Single changes to a nanobody against a Pseudoalteromonas phosphatase

Target, a phosphatase from Pseudoalteromonas: MEHFCDLTAYHGVIFDMDGTLVDSDIALAKAIAPWCKMHDLDLDMVLSEGRGIRFEDFISRFVPHLDIHKEVKSLEGSEAVFADNVCEVAGANTFIRHLNQLQLPWVLATSADRENAVNRMQNSDLPVPSTMVTAEDVQRGKPDPEPFVIAASKLGVSSSACLVFEDSDAGVKGALAAGCDVVVVGSFCQLAHPNIVARVSDYNAWNEVLSAKVNTCKN

Starting nanobody binder, numbered sequentially along its chain: QLQLVESGGGLVQPGGSLRLSCEASGFTFSESPMYWYRQAPGKQRELVAFISAAGSTYYADSVKGRFTISRDNAKNTVYLQMNSLRPEDTAIYYCVTGLRRRGRGYEYWGKGTPVTVSS

In silico complex, binder last:
Amino acid sequence: MEHFCDLTAYHGVIFDMDGTLVDSDIALAKAIAPWCKMHDLDLDMVLSEGRGIRFEDFISRFVPHLDIHKEVKSLEGSEAVFADNVCEVAGANTFIRHLNQLQLPWVLATSADRENAVNRMQNSDLPVPSTMVTAEDVQRGKPDPEPFVIAASKLGVSSSACLVFEDSDAGVKGALAAGCDVVVVGSFCQLAHPNIVARVSDYNAWNEVLSAKVNTCKN
Amino acid sequence: QLQLVESGGGLVQPGGSLRLSCEASGFTFSESPMYWYRQAPGKQRELVAFISAAGSTYYADSVKGRFTISRDNAKNTVYLQMNSLRPEDTAIYYCVTGLRRRGRGYEYWGKGTPVTVSS
């Protein structure tokens, strides 16, 4: 088993944002807690069951009696209030620099809306890609493969040629259904699949390997 | 030996229909995602339709509502039903799948089948 996969074997990289590039756990918990109280919902249940999916998909599944449009706008607004409570997943910025040095194109595929995605990337001091797939860009969110198929299309490649970084069950399922190989970030997702090619807690160990490969093997 | 063989292309008038087929061999078709791409003269290749192993589909906005992708795992075949054809659908249509070989992901492309929509 390889500790890390060979990045040069892929034609593109697709990143999830929350829990993958951005540590947003505190910000999301703060943003969602008042909404949970208002609707008598358990915050821990909402944060776990909603991990990786769009607000509209969570509401449609678990609280379908609510006005989805109204509640999504409220939740997105609350997220903006706590946008400063984020940071990069350790080593994410350096890892992106390695991808850019390898000329390996990358894109976001996030269940967040576009405004909050841009804000969280900026407030984590991460580069904001010109191309991203957000909640507004899909008819069906994660775990449907659509976000990853669209993301690969925006990179100009098939999704089967892409490596996906994901932290959630929904995101991993969507990426696998799209034909991608997957790196699982963090410890939340425990799914087993042959196309999960690595599991990492953060990017620090991989960054060390990439930095040490000056004048690497010619094979 | 891996193969993707497209058929069903041809000349058709605007508003007409065609059904493309792609017969696959040399890999586990039932576990593989399948794609239709097209390339018009002087343009970049674009994704037209996608179908996952489980049957989830995706369509480019330019063809949504007019084209339908489907698969028959018993025949190792993916189809593209093209209705209400327009001149801008004129292109070479390619069947594509993703493969892994020695830890590497590859796109494998068929040779393509030409479609011309013209009066």

All structures and binding outcomes here are computed, and none has been measured.

1. Does G98L make the binder stick better to the target? Result: No, predicted binding is far worse than for the starting template. G98, in the binder's CDR3 loop, just brushes target S160, and the leucine variant has no reliable bound pose. Glycine has no side chain and allows unusual backbone angles, so leucine may crowd the site or strain the loop.

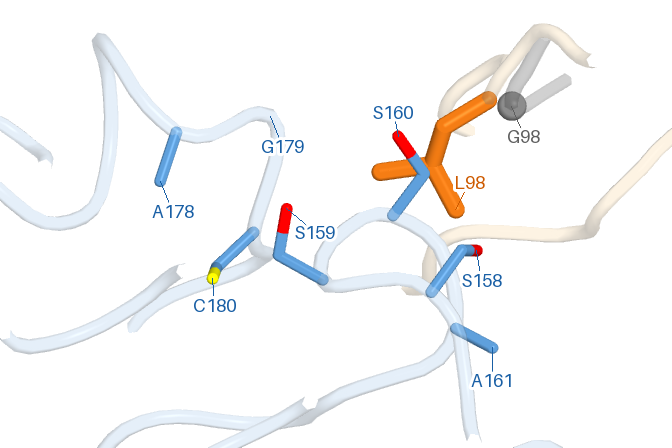
G98L near target S158, S160 and G179, with the old residue in gray, the new one in orange and target residues in blue. Each close-up shows one of several predicted models, with close polar atoms joined by dashes; a bond that most other predictions lack is treated as absent in the text.

2. Does E107F increase binding, decrease it or leave it unchanged? Result: Predicted binding is greatly decreased. E107 in CDR3 hydrogen-bonds to the side chain and backbone of target S158 and rests against A161. Phenylalanine cannot make those bonds, which may be why the variant cannot be placed confidently on the target.

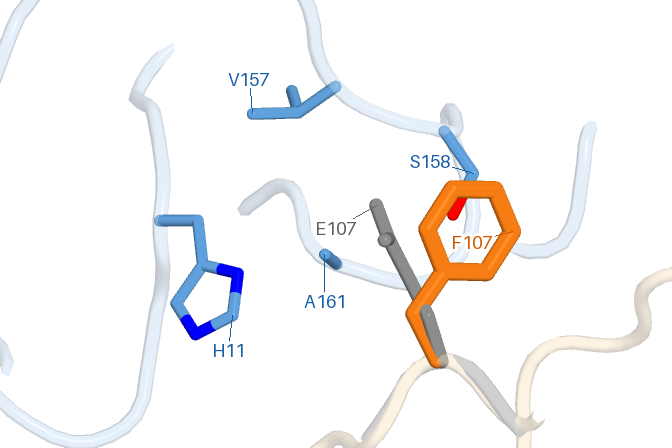
E107F beside target H11, V157, S158 and A161.

3. Is the binder improved by P33S? Result: It appears not; modelled binding worsens sharply. P33 in CDR1 sits against target G179, while the serine variant's position is uncertain. A target glycine lets the proline ring approach closely, and serine probably gives up both that fit and proline's rigidity.

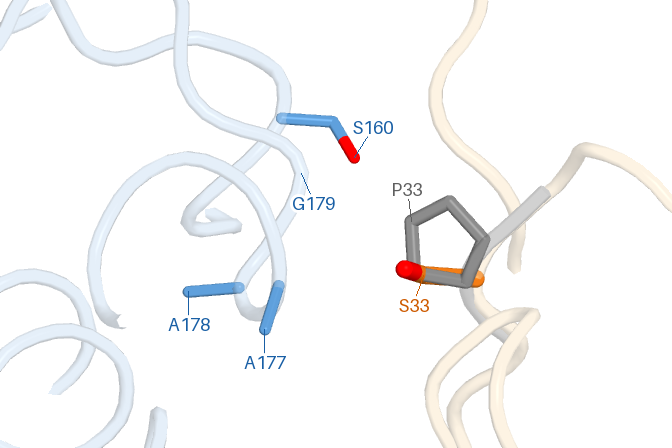
P33S with target S160, A177, A178 and G179.

4. Does A54E help the binder hold the target? Result: Yes, predicted binding improves, and this variant becomes the template. A54 in CDR2 has no steady target contact, whereas glutamate grazes target A177. Elsewhere, binder R100 loses its packing and salt bridge with target D181. These contacts do not explain the gain.

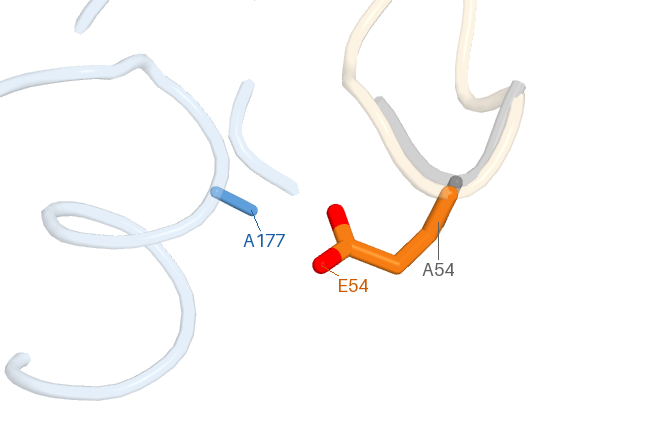
A54E next to target A177.

5. What effect does R100Y have on binding? Result: A large predicted decrease. In the current template, R100 in CDR3 lies against target N195 and hydrogen-bonds to it. No dependable pose emerges with tyrosine, whose stiff ring may be unable to match arginine's flexible reach and hydrogen-bond donors.

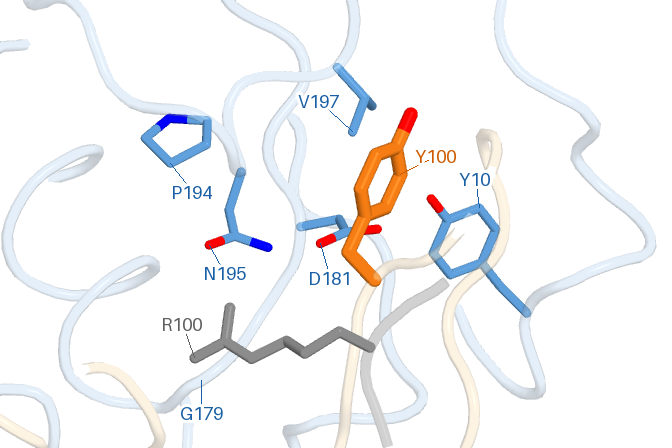
R100Y among target Y10, G179, D181 and N195.

6. Is Y35W an improvement? Result: It appears not; computed binding is much weaker. Y35 in CDR1 packs against target S158 and hydrogen-bonds to S159 and S160, including the S160 backbone. Tryptophan is larger and lacks the hydroxyl, so it probably fits this serine-rich stretch poorly, and the variant finds no convincing pose.

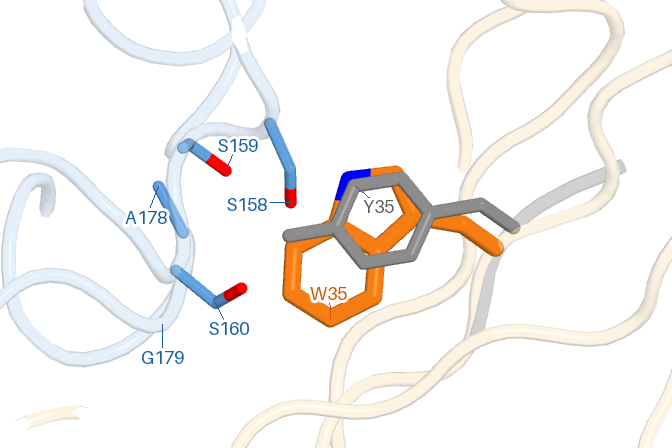
Y35W beside target S158, S159 and S160.

7. Does R104G make the binder stick better? Result: Yes, it improves predicted binding and joins A54E in the template. R104 in CDR3 only skims target A9. Glycine lightly touches target A9, Y10 and D181, and binder R100 regains its salt bridge with D181. Removing a long, little-used side chain may let the loop settle closer.

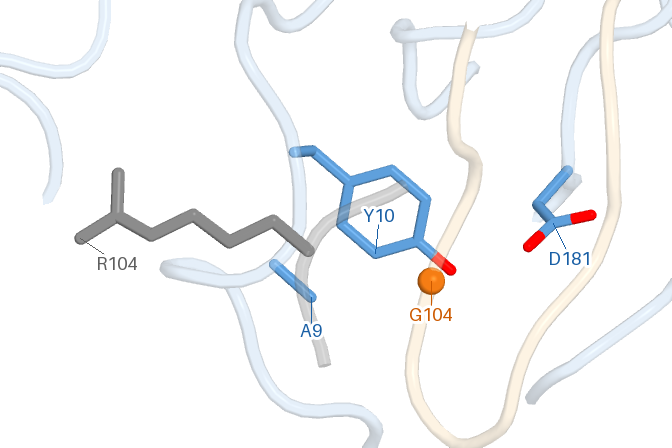
R104G with target A9, Y10 and D181.

8. Does G98A raise binding, lower it or leave it alone? Result: It lowers predicted binding steeply. The template's glycine makes slight contact with target S160, and with alanine the binding arrangement becomes uncertain. Even a methyl group is poorly tolerated, suggesting either very little room or a backbone shape that needs glycine.

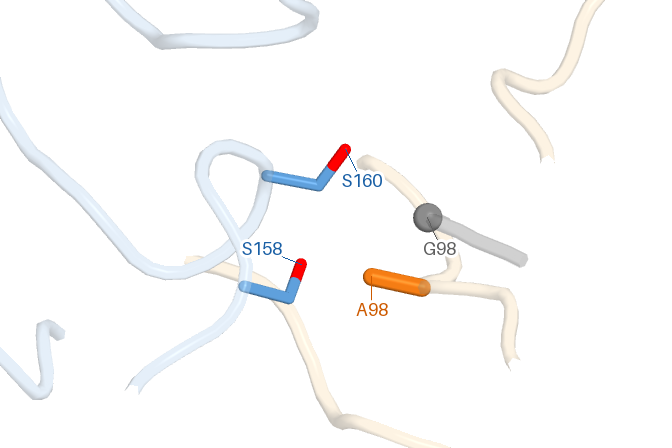
G98A near target S158 and S160.

9. Is the binder improved by G103F? Result: It appears not; predicted binding stays about the same, and the template keeps glycine. G103 in CDR3 brushes target D6, A9 and Y10, while phenylalanine makes no lasting contact. The ring seems to find no partner, and the faint contacts it displaces probably matter little.

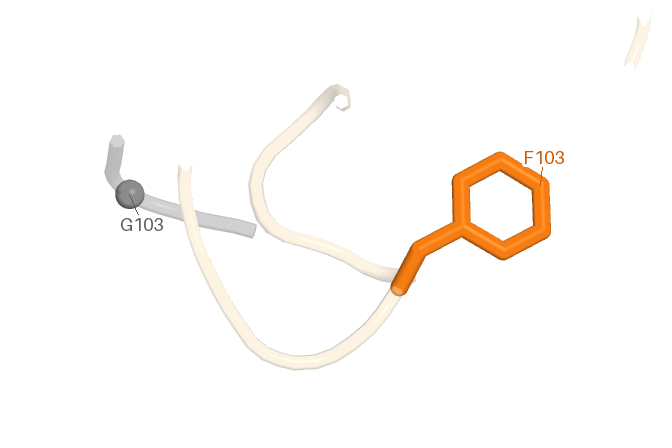
G103F, with no target residue close enough to be drawn.

10. Does G98Y give the binder a better grip? Result: No, modelled binding is far worse. Where glycine grazes target S160, tyrosine leaves the binder without a trustworthy pose. Its hydroxyl could in principle pair with a serine, but it fares like leucine and alanine, which points again to space or backbone shape.

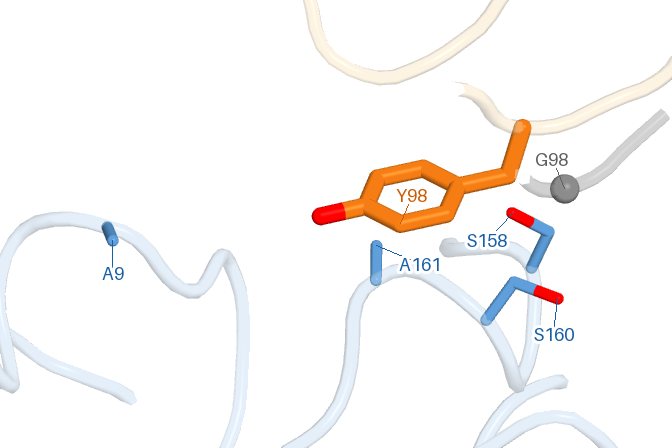
G98Y with target A9, S158, S160 and A161.

11. How does S52I affect binding? Result: Predicted binding is greatly decreased. S52 in CDR2 lightly touches target A177, and the isoleucine variant cannot be placed reliably. So slight a contact does not explain the loss, although a branched, nonpolar side chain may be too bulky here.

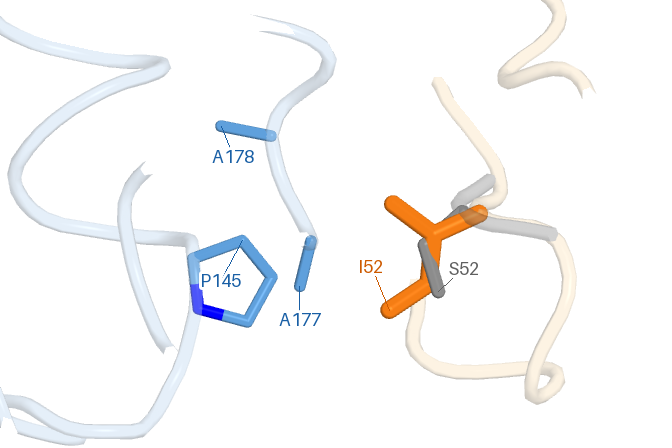
S52I near target P145, A177 and A178.

12. Does the binder benefit from F50Y? Result: It appears not; computed binding worsens greatly. F50 in CDR2 lies on a nonpolar patch formed by target P145, V149 and A178. Tyrosine adds only a hydroxyl, yet no clear pose remains. The patch probably offers that group too little space or no hydrogen-bond partner.

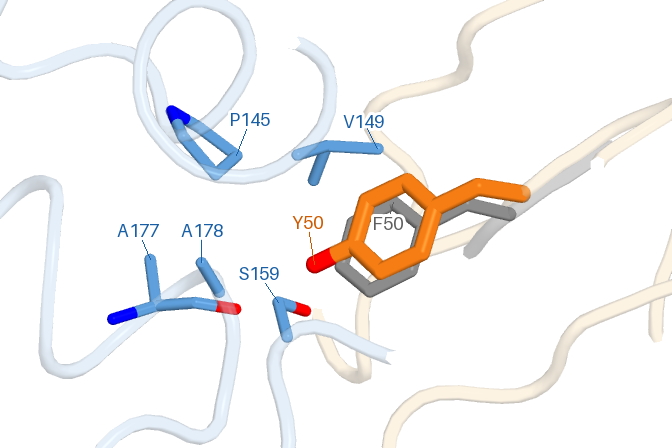
F50Y beside target P145, V149 and A178.

13. Does A53P make the binder stick better? Result: No, it makes predicted binding worse. A53 in CDR2 has no consistent target contact, and proline gains only a glancing one with target A177. That does not account for the decline, which may come from proline restricting the loop's backbone.

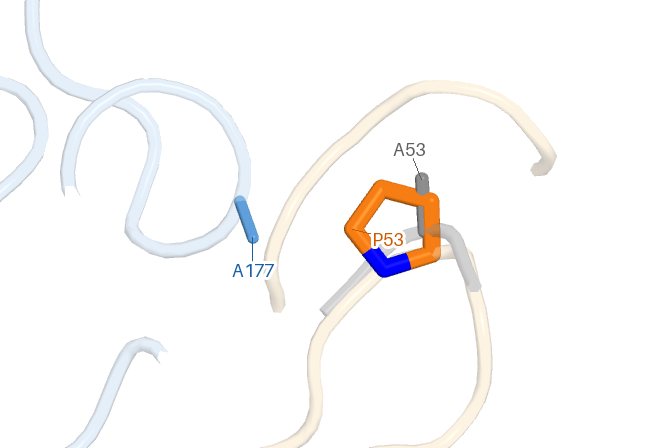
A53P next to target A177.

14. Is binding increased, decreased or unchanged by L99D? Result: Increased in the prediction, so the template now carries L99D with A54E and R104G. Neither leucine nor aspartate at this CDR3 position contacts the target steadily. However, binder Y35 gains packing against target S160. Binder R100 gains packing against target G179 and a hydrogen bond from its own backbone to N195, while losing the salt bridge with D181. The benefit is probably indirect, through a shift in the loop.

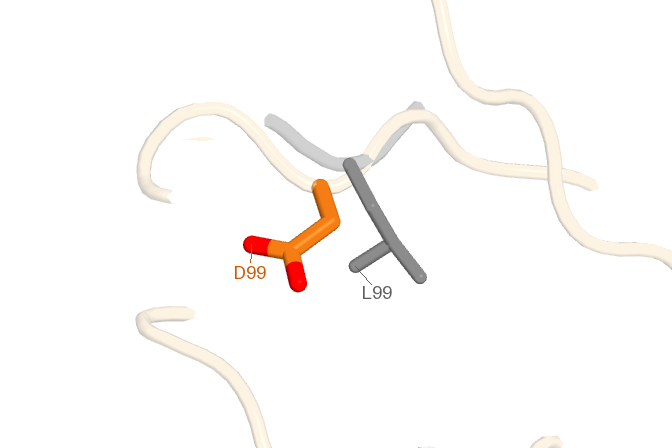
L99D, with no target residue near enough to be drawn.

15. Is the binder improved by Y35R? Result: It appears not; predicted binding falls sharply. Binder Y35 now packs against target S158 and S160, and hydrogen-bonds to S159, S160 and the backbone of S160 and A178. Arginine can donate hydrogen bonds but yields no credible pose. Taken with Y35W, this suggests the site needs tyrosine's particular ring size and hydroxyl placement.

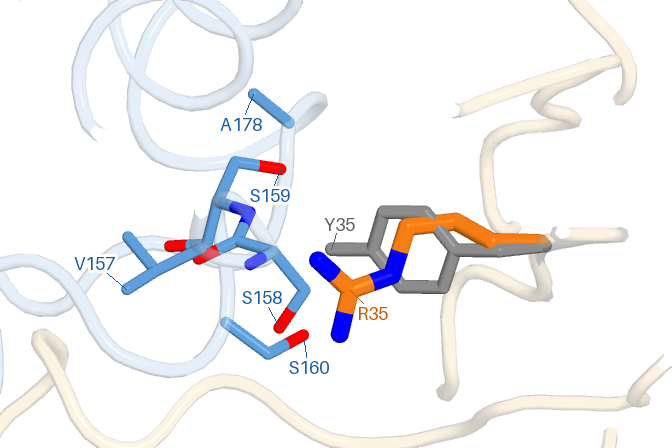
Y35R with target S158, S159, S160 and A178.

16. Does Y58R strengthen the binder's hold? Result: No, modelled binding is far weaker. Y58 in CDR2 rests on E146, V149 and I150 along a target helix, and the arginine variant's placement is uncertain. Although arginine might pair with E146, a broad ring probably covers the neighboring nonpolar side chains better.

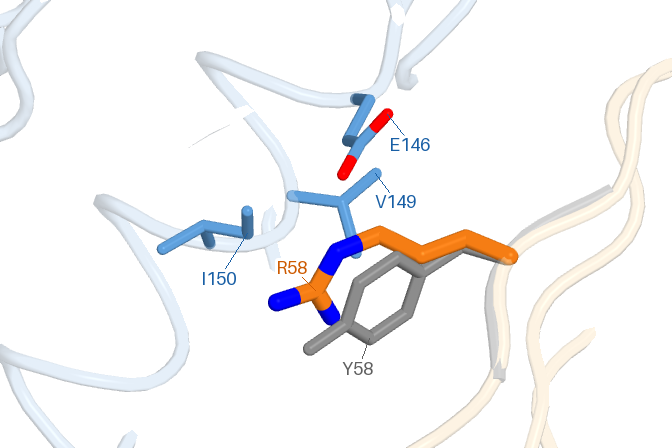
Y58R beside target E146, V149 and I150.

17. What does G98L do to binding now that the template carries A54E, L99D and R104G? Result: Again, a large predicted decrease. Binder G98 still just reaches target S160, and leucine again gives no reliable pose. The nearby changes in CDR3 do not appear to relax the need for glycine.

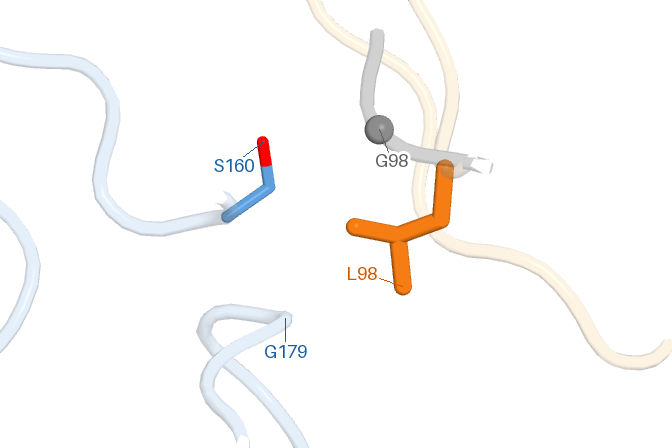
G98L near target S160 and G179.

The best design combines A54E, L99D and R104G. Its predicted binding is far better than that of the starting nanobody, and its interface is modelled with confidence.

Final sequence: QLQLVESGGGLVQPGGSLRLSCEASGFTFSESPMYWYRQAPGKQRELVAFISAEGSTYYADSVKGRFTISRDNAKNTVYLQMNSLRPEDTAIYYCVTGDRRRGGGYEYWGKGTPVTVSS

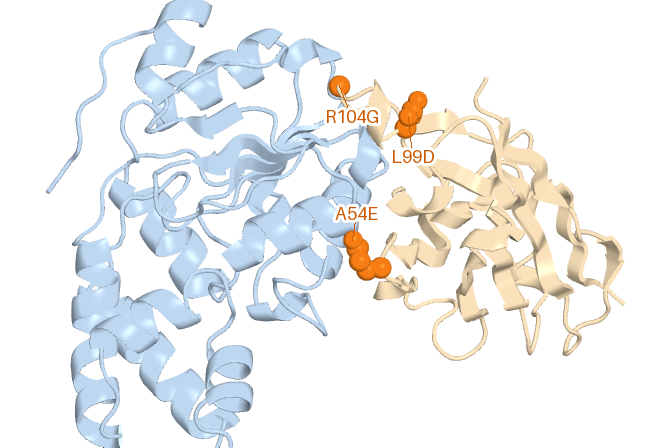
The whole final complex, with the target in pale blue, the binder in pale orange and the side chains that differ from the start as orange spheres.

The predictions favor a binder built around closely fitted aromatic residues. Binder Y35 supplies a ring and hydroxyl for target S158 to S160, F50 a purely nonpolar ring for target P145, V149 and A178, and Y58 a broad face for target E146, V149 and I150. Around them, the models prefer proline at binder position 33 against target G179, and a small serine at 52 against target A177.

In CDR3, they favor polar side chains that hydrogen-bond to the target. In the final model, binder R100 bonds to target N195 and the backbone of G179 and C180, while binder E107 bonds to target H11 and S158. Glycine is preferred at binder position 98 over every replacement tried.

The predictions argue against adding bulk at binder positions 52 or 98, putting proline at 53, exchanging the central aromatics even for close relatives, or replacing R100 or E107 with a ring. The predicted gains come from positions that start with little or no target contact, through glutamate at 54, aspartate at 99 and glycine at 104.